User: The target is the Type VI secretion protein from Acinetobacter sp. C16S1.

Target sequence: MICILSFIFLTTACHAKSYNLTQEQMQIKNFGFSYCLTKFNSKPLSDEASKAMGGYFQKGNHDENAYKNIKEFINNYVVNDNNVYKDTNDKSILMTCLDLYNLKEYNDIVKKQDKFIFR

Starting nanobody, numbered sequentially along the chain: QVQLVESGGGLVQAGGSLRLSCAASGSISNIHIMGWYRQAPGKERELVAAIYLASGSTYYADSVKGRFTISRDNAKNTVYLQMNSLKPEDTAVYYCAAVDLTRIKRYWGQGTQVTVSS

Computed backbone of the complex, before any changes:
Amino acid sequence: MICILSFIFLTTACHAKSYNLTQEQMQIKNFGFSYCLTKFNSKPLSDEASKAMGGYFQKGNHDENAYKNIKEFINNYVVNDNNVYKDTNDKSILMTCLDLYNLKEYNDIVKKQDKFIFR
Amino acid sequence: QVQLVESGGGLVQAGGSLRLSCAASGSISNIHIMGWYRQAPGKERELVAAIYLASGSTYYADSVKGRFTISRDNAKNTVYLQMNSLKPEDTAVYYCAAVDLTRIKRYWGQGTQVTVSS
């Protein structure tokens, strides 16, 4: 964050570069996270994730191609991921999806979908 | 393909009620969600209400909570939007939508005009 302090320090608008995603970007980002969570083996968990996925899809204003691109990115990420619980060596879907959510490359592809926003 | 046929729009005075219907036909076995969007002149289309067909769980936009009710007739593949206590700001074209989450496909009806006079 770069802040420029001027002579009137108390009124300086500290314009942190927006490291926050836009509302439309957050909707599709959260769609993707929910899609990732649908990969749980537990039916109650995967069912809840599917509801969230549907909710974010419905709230968003991206065209269908944006969501397909997000799903493809996540499918490739999960296939290449090696997160397991040490004690059981079981695949950790929750850790995988949380790592995805915080991934710079995931934010980058989310932003690239702006060309598919209606309008 | 999925076809959606809407009905029930019209002109109503503020405080009045309308009931919208949307009948779905075609390849509907993969439809997970049905719902209603609206678009007022000069505004973006917004989600109003939705129902998850498997569970019956519902969603409402904050602006319509307590006034609008979405429901379904499972036997007829039809969803309804009961709109009570209508306000002039509810004036919009209302669109039925059906969502296939597997194919990531949203199907739209033709829209029905709702006009609420003050």

All structures and binding outcomes here are computed, not measured. What does L101T in the nanobody's CDR3 do?

Reply: It is predicted to weaken binding. L101 rests against target M53 and G54, and with threonine there is no reliable model of the complex. The shorter, more polar side chain may cover this patch too poorly in this sequence. The starting nanobody remains the current lead.

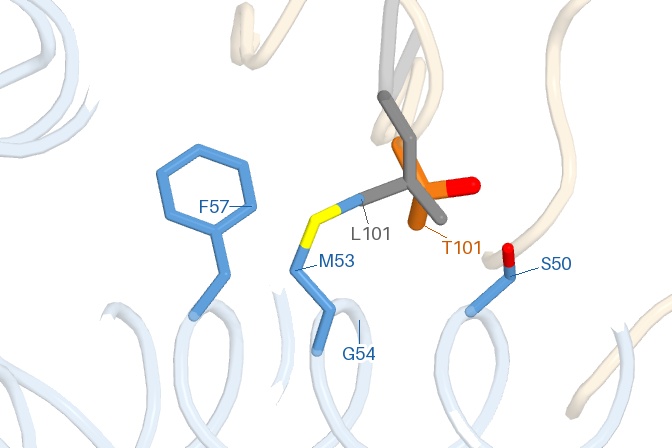
L101T beside target S50, M53, G54 and F57, with the old side chain gray, the new one orange and target residues blue. Each close-up shows one of several predicted models, with close polar atoms joined by dashes; the text follows the consensus of the predictions, so the two can differ.

User: What about T102Q, next door?

Reply: Predicted binding is essentially unchanged. Both residues hydrogen bond to target K71 through their backbone, which needs no particular side chain. The replacement is not kept.

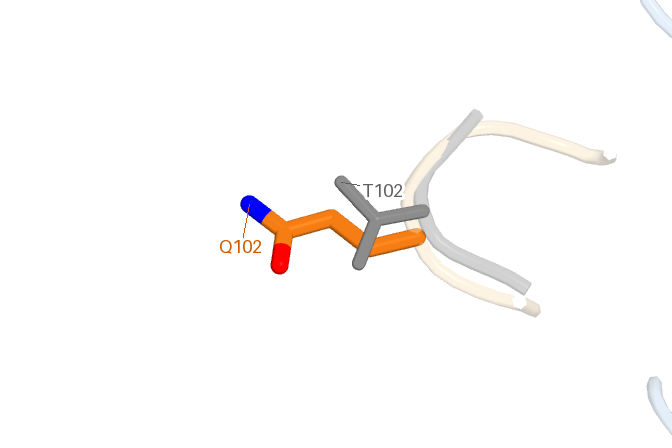
T102Q, with no target residue near enough to draw.

User: And I33V/Y52R, in CDR1 and CDR2?

Reply: The pair is predicted to weaken binding and is dropped. I33 lies against target G54 and Q58, while Y52 leans on target K51 and hydrogen bonds to the backbone of K51 and G55. The variant cannot be placed with confidence. Valine's smaller size or arginine's positive charge near a lysine could be responsible.

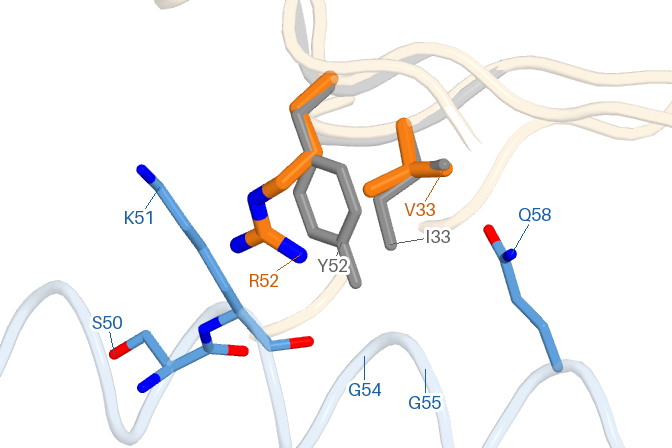
I33V/Y52R laid onto the earlier pose, with target S50, K51, G54, G55 and Q58.

User: How does T102D fare?

Reply: It is predicted to strengthen binding and becomes the current lead. The backbone hydrogen bond to target K71 persists, so the contacts do not explain the gain. Aspartate may attract that lysine from a distance, which would fit neutral glutamine making no difference.

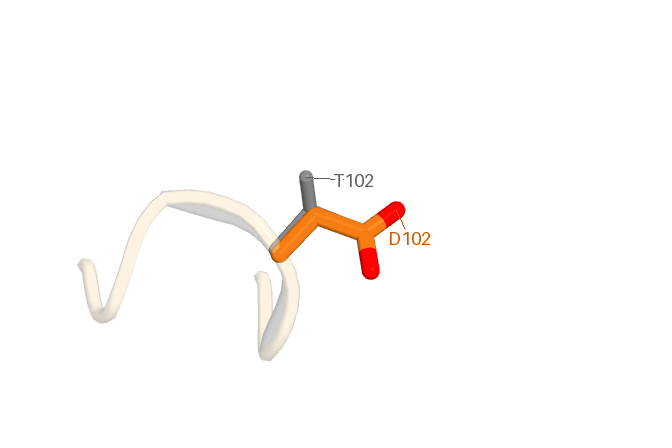
T102D, with no target residue within drawing distance.

User: What comes of A50S/I104G, in CDR2 and CDR3?

Reply: Together they are predicted to strengthen binding, and both carry forward. Serine hydrogen bonds to target Q58, which alanine only grazes. Glycine gives up isoleucine's packing against target F31, F57, Y67, K68 and K71, but neighboring contacts change too. Binder L101 gains contacts with target F57 and K71, and binder R103 forms a salt bridge with target E64, which loses its bond to the backbone of binder R106. Glycine may let the loop settle better, though neither replacement can be credited alone.

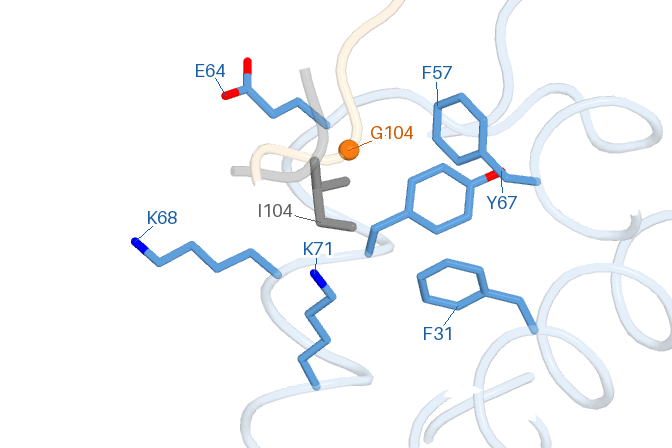
I104G among target F31, F57, E64, Y67, K68 and K71.

User: What does L101T do in this background?

Reply: Here it is predicted to weaken binding greatly, so leucine stays. L101 now covers target M53, G54 and F57, with a backbone hydrogen bond to K71, and the threonine design yields no dependable pose. This version of the nanobody seems to rely on leucine's nonpolar bulk.

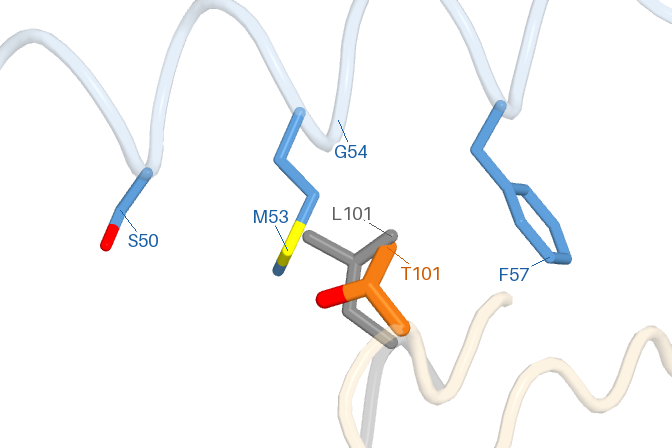
L101T near target S50, M53, G54 and F57.

User: And S50K/R103Y?

Reply: This design is predicted to weaken binding sharply and is set aside. It removes the serine that bonds to target Q58 and the arginine that pairs with target E64, and no trustworthy complex emerges. Lysine may be too long for the space and tyrosine cannot supply the charge, but their effects are not separated.

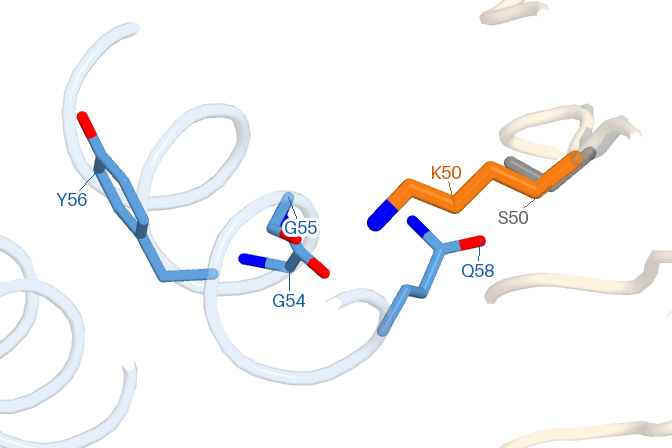
S50K laid onto the earlier pose, with target G54, G55, Y56 and Q58.

User: What happens with V99L in CDR3?

Reply: It is predicted to strengthen binding greatly and joins the current lead. Valine contacts target F57, whereas leucine reaches both F57 and Q58. Binder R106 also gains a hydrogen bond to target Y67. The longer nonpolar side chain probably fills space that valine leaves open.

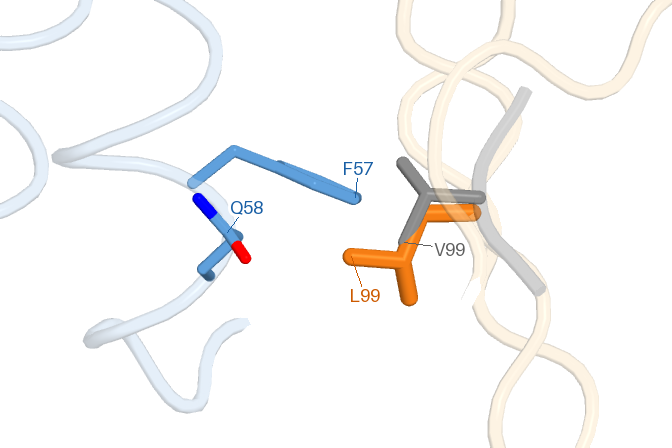
V99L with target F57 and Q58.

User: How about R106Q, further along that loop?

Reply: Binding is predicted to weaken severely, and arginine is retained. R106 lies against target F57 and hydrogen bonds to target Y67 and the backbone of F57, G60 and H62. With glutamine, the nanobody's placement is uncertain. Arginine's long reach and multiple hydrogen bond donors likely sustain a network that a shorter amide cannot.

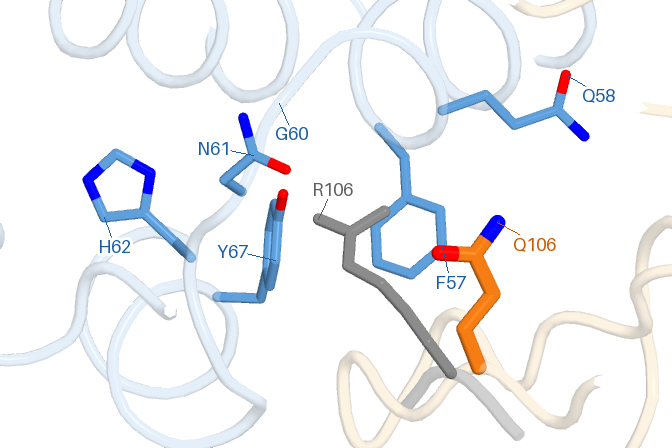
R106Q with target F57, Q58, G60, N61, H62 and Y67.

User: What does S57T/Y59W/L99I/G104F do across CDR2 and CDR3?

Reply: It is predicted to weaken binding, so the current lead stands. Phenylalanine nestles among target F31, M53, F57, Y67 and K71, and tryptophan meets target K59 more fully. However, isoleucine loses target Q58, and threonine loses serine's faint contact with target K51. Binder Y52 also lets go of K51, and binder I33 of target G54. Added bulk in one place may disturb the fit in another.

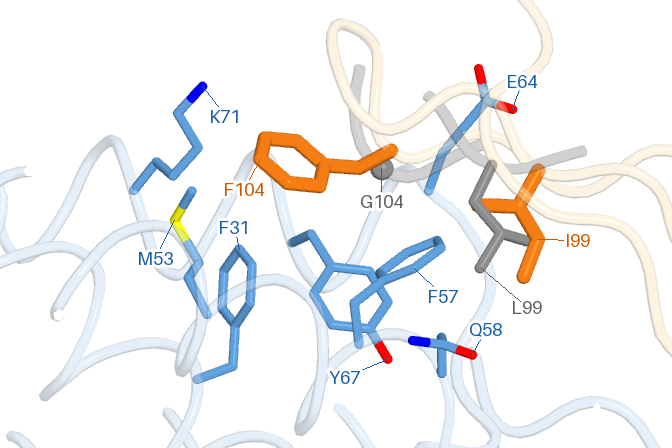
L99I/G104F with target F31, M53, F57, Q58, E64, Y67 and K71.

User: And I33S/S50A/L99V/G104L?

Reply: These are predicted to weaken binding greatly, and none is kept. The hydrogen bond to target Q58 moves from binder position 50 to 33, where isoleucine's packing disappears. V99 still meets target F57 and Q58, and L104 adds packing against target F31, F57 and K71. Yet the nanobody shifts, and its Y52 loses target K51 and G54. No single replacement can be blamed from this design.

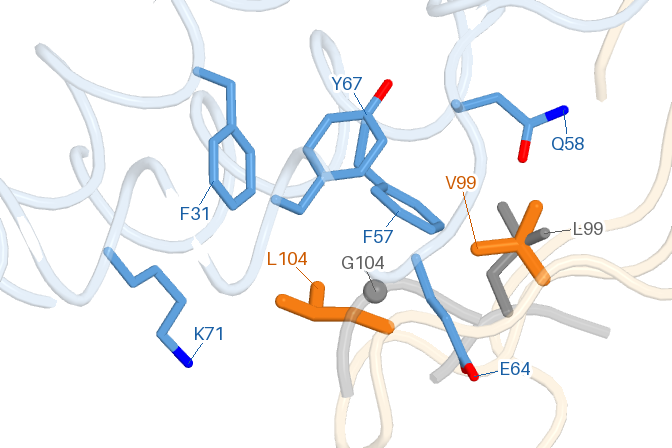
L99V/G104L with target F31, F57, Q58, E64, Y67 and K71.

User: What does I33S do alone?

Reply: By itself it is predicted to weaken binding sharply, so isoleucine stays. Serine trades packing against target G54 and Q58 for a hydrogen bond to Q58, and binder Y52 stops resting on target K51. Glycine leaves a helix surface exposed, and a nonpolar side chain covering it is apparently worth more than that bond.

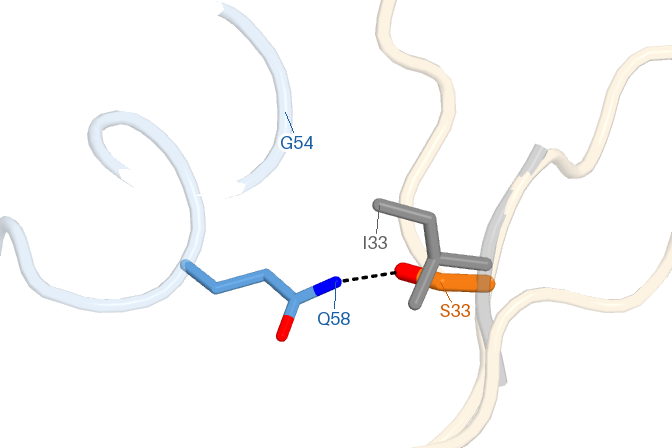
I33S with target G54 and Q58.

User: What about H32D/L53S/S57D/L101T, spanning all three CDRs?

Reply: The combination is predicted to strengthen binding and becomes the current lead. Binder D57 packs against target K51 and forms a salt bridge with it, where serine only brushes it. D32 gains a faint contact with target G54, and binder position 53 has no consistent partner before or after. T101 keeps the packing against target M53, G54 and F57, though not the backbone bond to K71. The salt bridge is a plausible but untested source of the gain. Since L101T alone is unfavorable in earlier backgrounds, its companions may accommodate it or outweigh its cost.

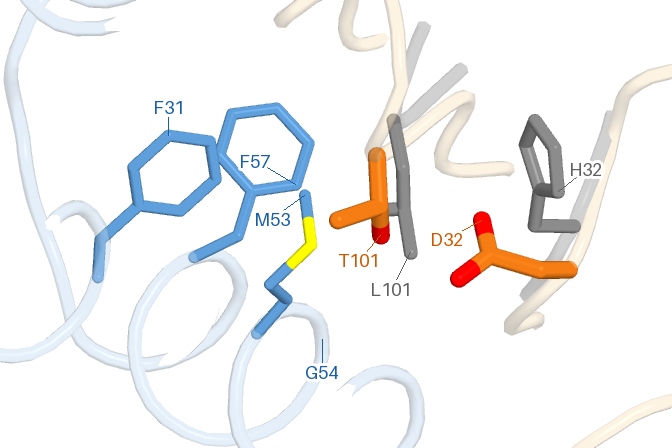
H32D/L101T with target F31, M53, G54 and F57.

User: How does D32N/D57T/Y59W/G104A compare?

Reply: It is predicted to weaken binding and is not adopted. T57 offers target K51 a hydrogen bond in place of the salt bridge, and N32 has no steady partner. W59 contacts target K59, as tyrosine does. A104 settles against target F57, E64 and Y67, while binder T101 loses target M53. Removing negative charge or crowding CDR3 could each contribute.

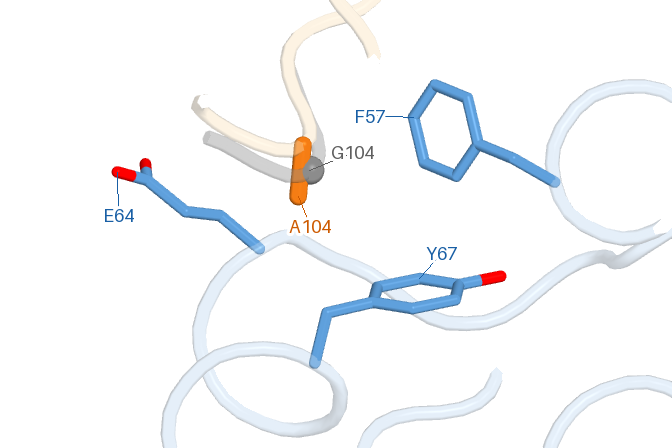
G104A with target F57, E64 and Y67.

User: And I33S/S50A/T101L/G104I?

Reply: Binding is predicted to weaken greatly, leaving the current lead in place. L101 covers the same patch as threonine, and I104 contacts target F31, F57, Y67 and K71. S33 takes over the bond to target Q58 that A50 cannot make, but loses target G54. Binder Y52 loses its hold on target K51 and G55. The result fits the cost of I33S alone, though the others may add to it.

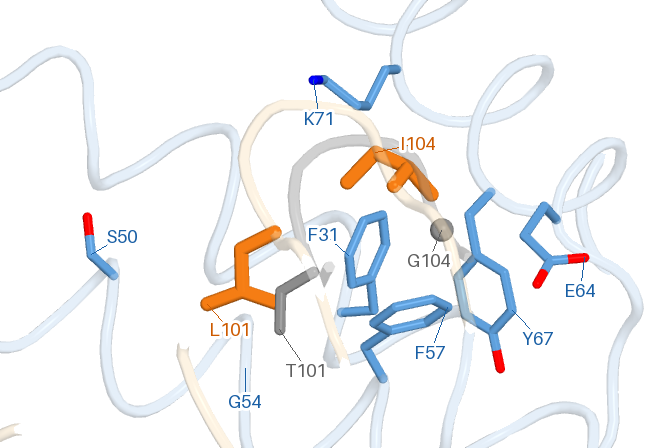
T101L/G104I with target F31, S50, G54, F57, E64, Y67 and K71.

User: What follows from I33L/D57Y/D100R/D102N?

Reply: This set is predicted to weaken binding severely and is discarded. L33 reaches target Q58 as well as G54, N102 adds a hydrogen bond to target K71, and binder position 100 still only skims target F57. But Y57 loses the salt bridge to target K51, and the pose moves. Removing aspartates while adding arginine probably suits this lysine-bearing surface poorly.

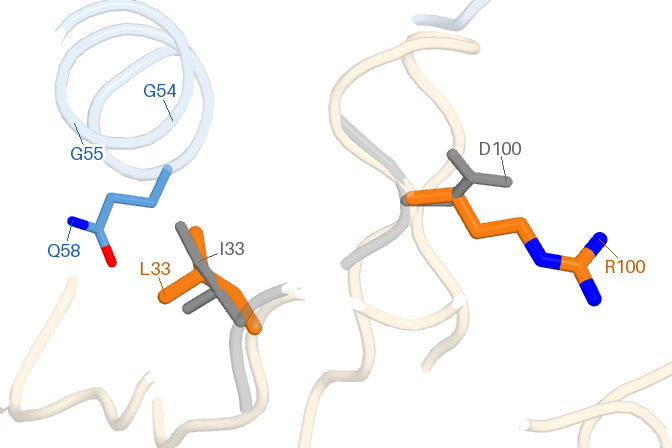
I33L/D100R with target G54, G55 and Q58.

User: What does G104L do alone?

Reply: It is predicted to weaken binding greatly, so glycine is kept. Leucine presses against target F31, F57, E64, Y67 and K68, where glycine makes only light contact. Meanwhile binder T101 loses target M53, and binder D102 loses its backbone bond to target K71. A side chain here seems to displace the neighboring loop, or to deny it a shape that glycine allows.

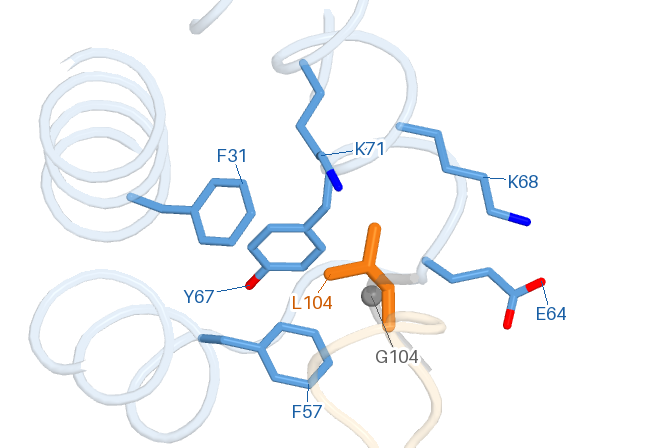
G104L with target F31, F57, E64, Y67, K68 and K71.

User: Which design is best overall?

Reply: The current lead, carrying H32D/A50S/L53S/S57D/V99L/L101T/T102D/I104G, is predicted to bind far more strongly than the starting nanobody, and its interface is modelled with confidence.

Final sequence: QVQLVESGGGLVQAGGSLRLSCAASGSISNIDIMGWYRQAPGKERELVASIYSASGDTYYADSVKGRFTISRDNAKNTVYLQMNSLKPEDTAVYYCAALDTDRGKRYWGQGTQVTVSS

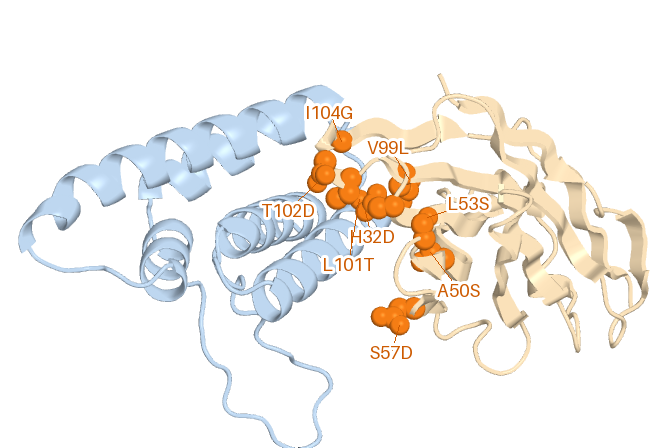
The whole final complex, with the target pale blue, the binder pale orange and side chains that differ from the start as orange spheres.

User: What does this target want from a binder?

Reply: The predictions favor close coverage of the target helix bearing G54, F57 and Q58, with nonpolar isoleucine at binder position 33 and leucine at 99. They also favor arginine at 106 to bond with the target backbone at F57, G60 and H62, glycine at 104, and aspartate at 102 near target K71. Single replacements support each of these choices.

With less direct evidence, they favor a small hydrogen bonding residue at binder position 50 for target Q58, and tyrosine at 52 and aspartate at 57 for target K51. Binder framework residues Y37 and L47 also meet target Q58, and binder E44 pairs with target R119, though these are never varied. Binder position 101 covers target M53, G54 and F57, with threonine tolerated only alongside other replacements.

The predictions disfavor serine at 33, glutamine at 106, bulk at 104 and, less certainly, a more positive binder surface facing the target's lysines. Extra contacts at one position appear to be a poor trade when they unseat those elsewhere.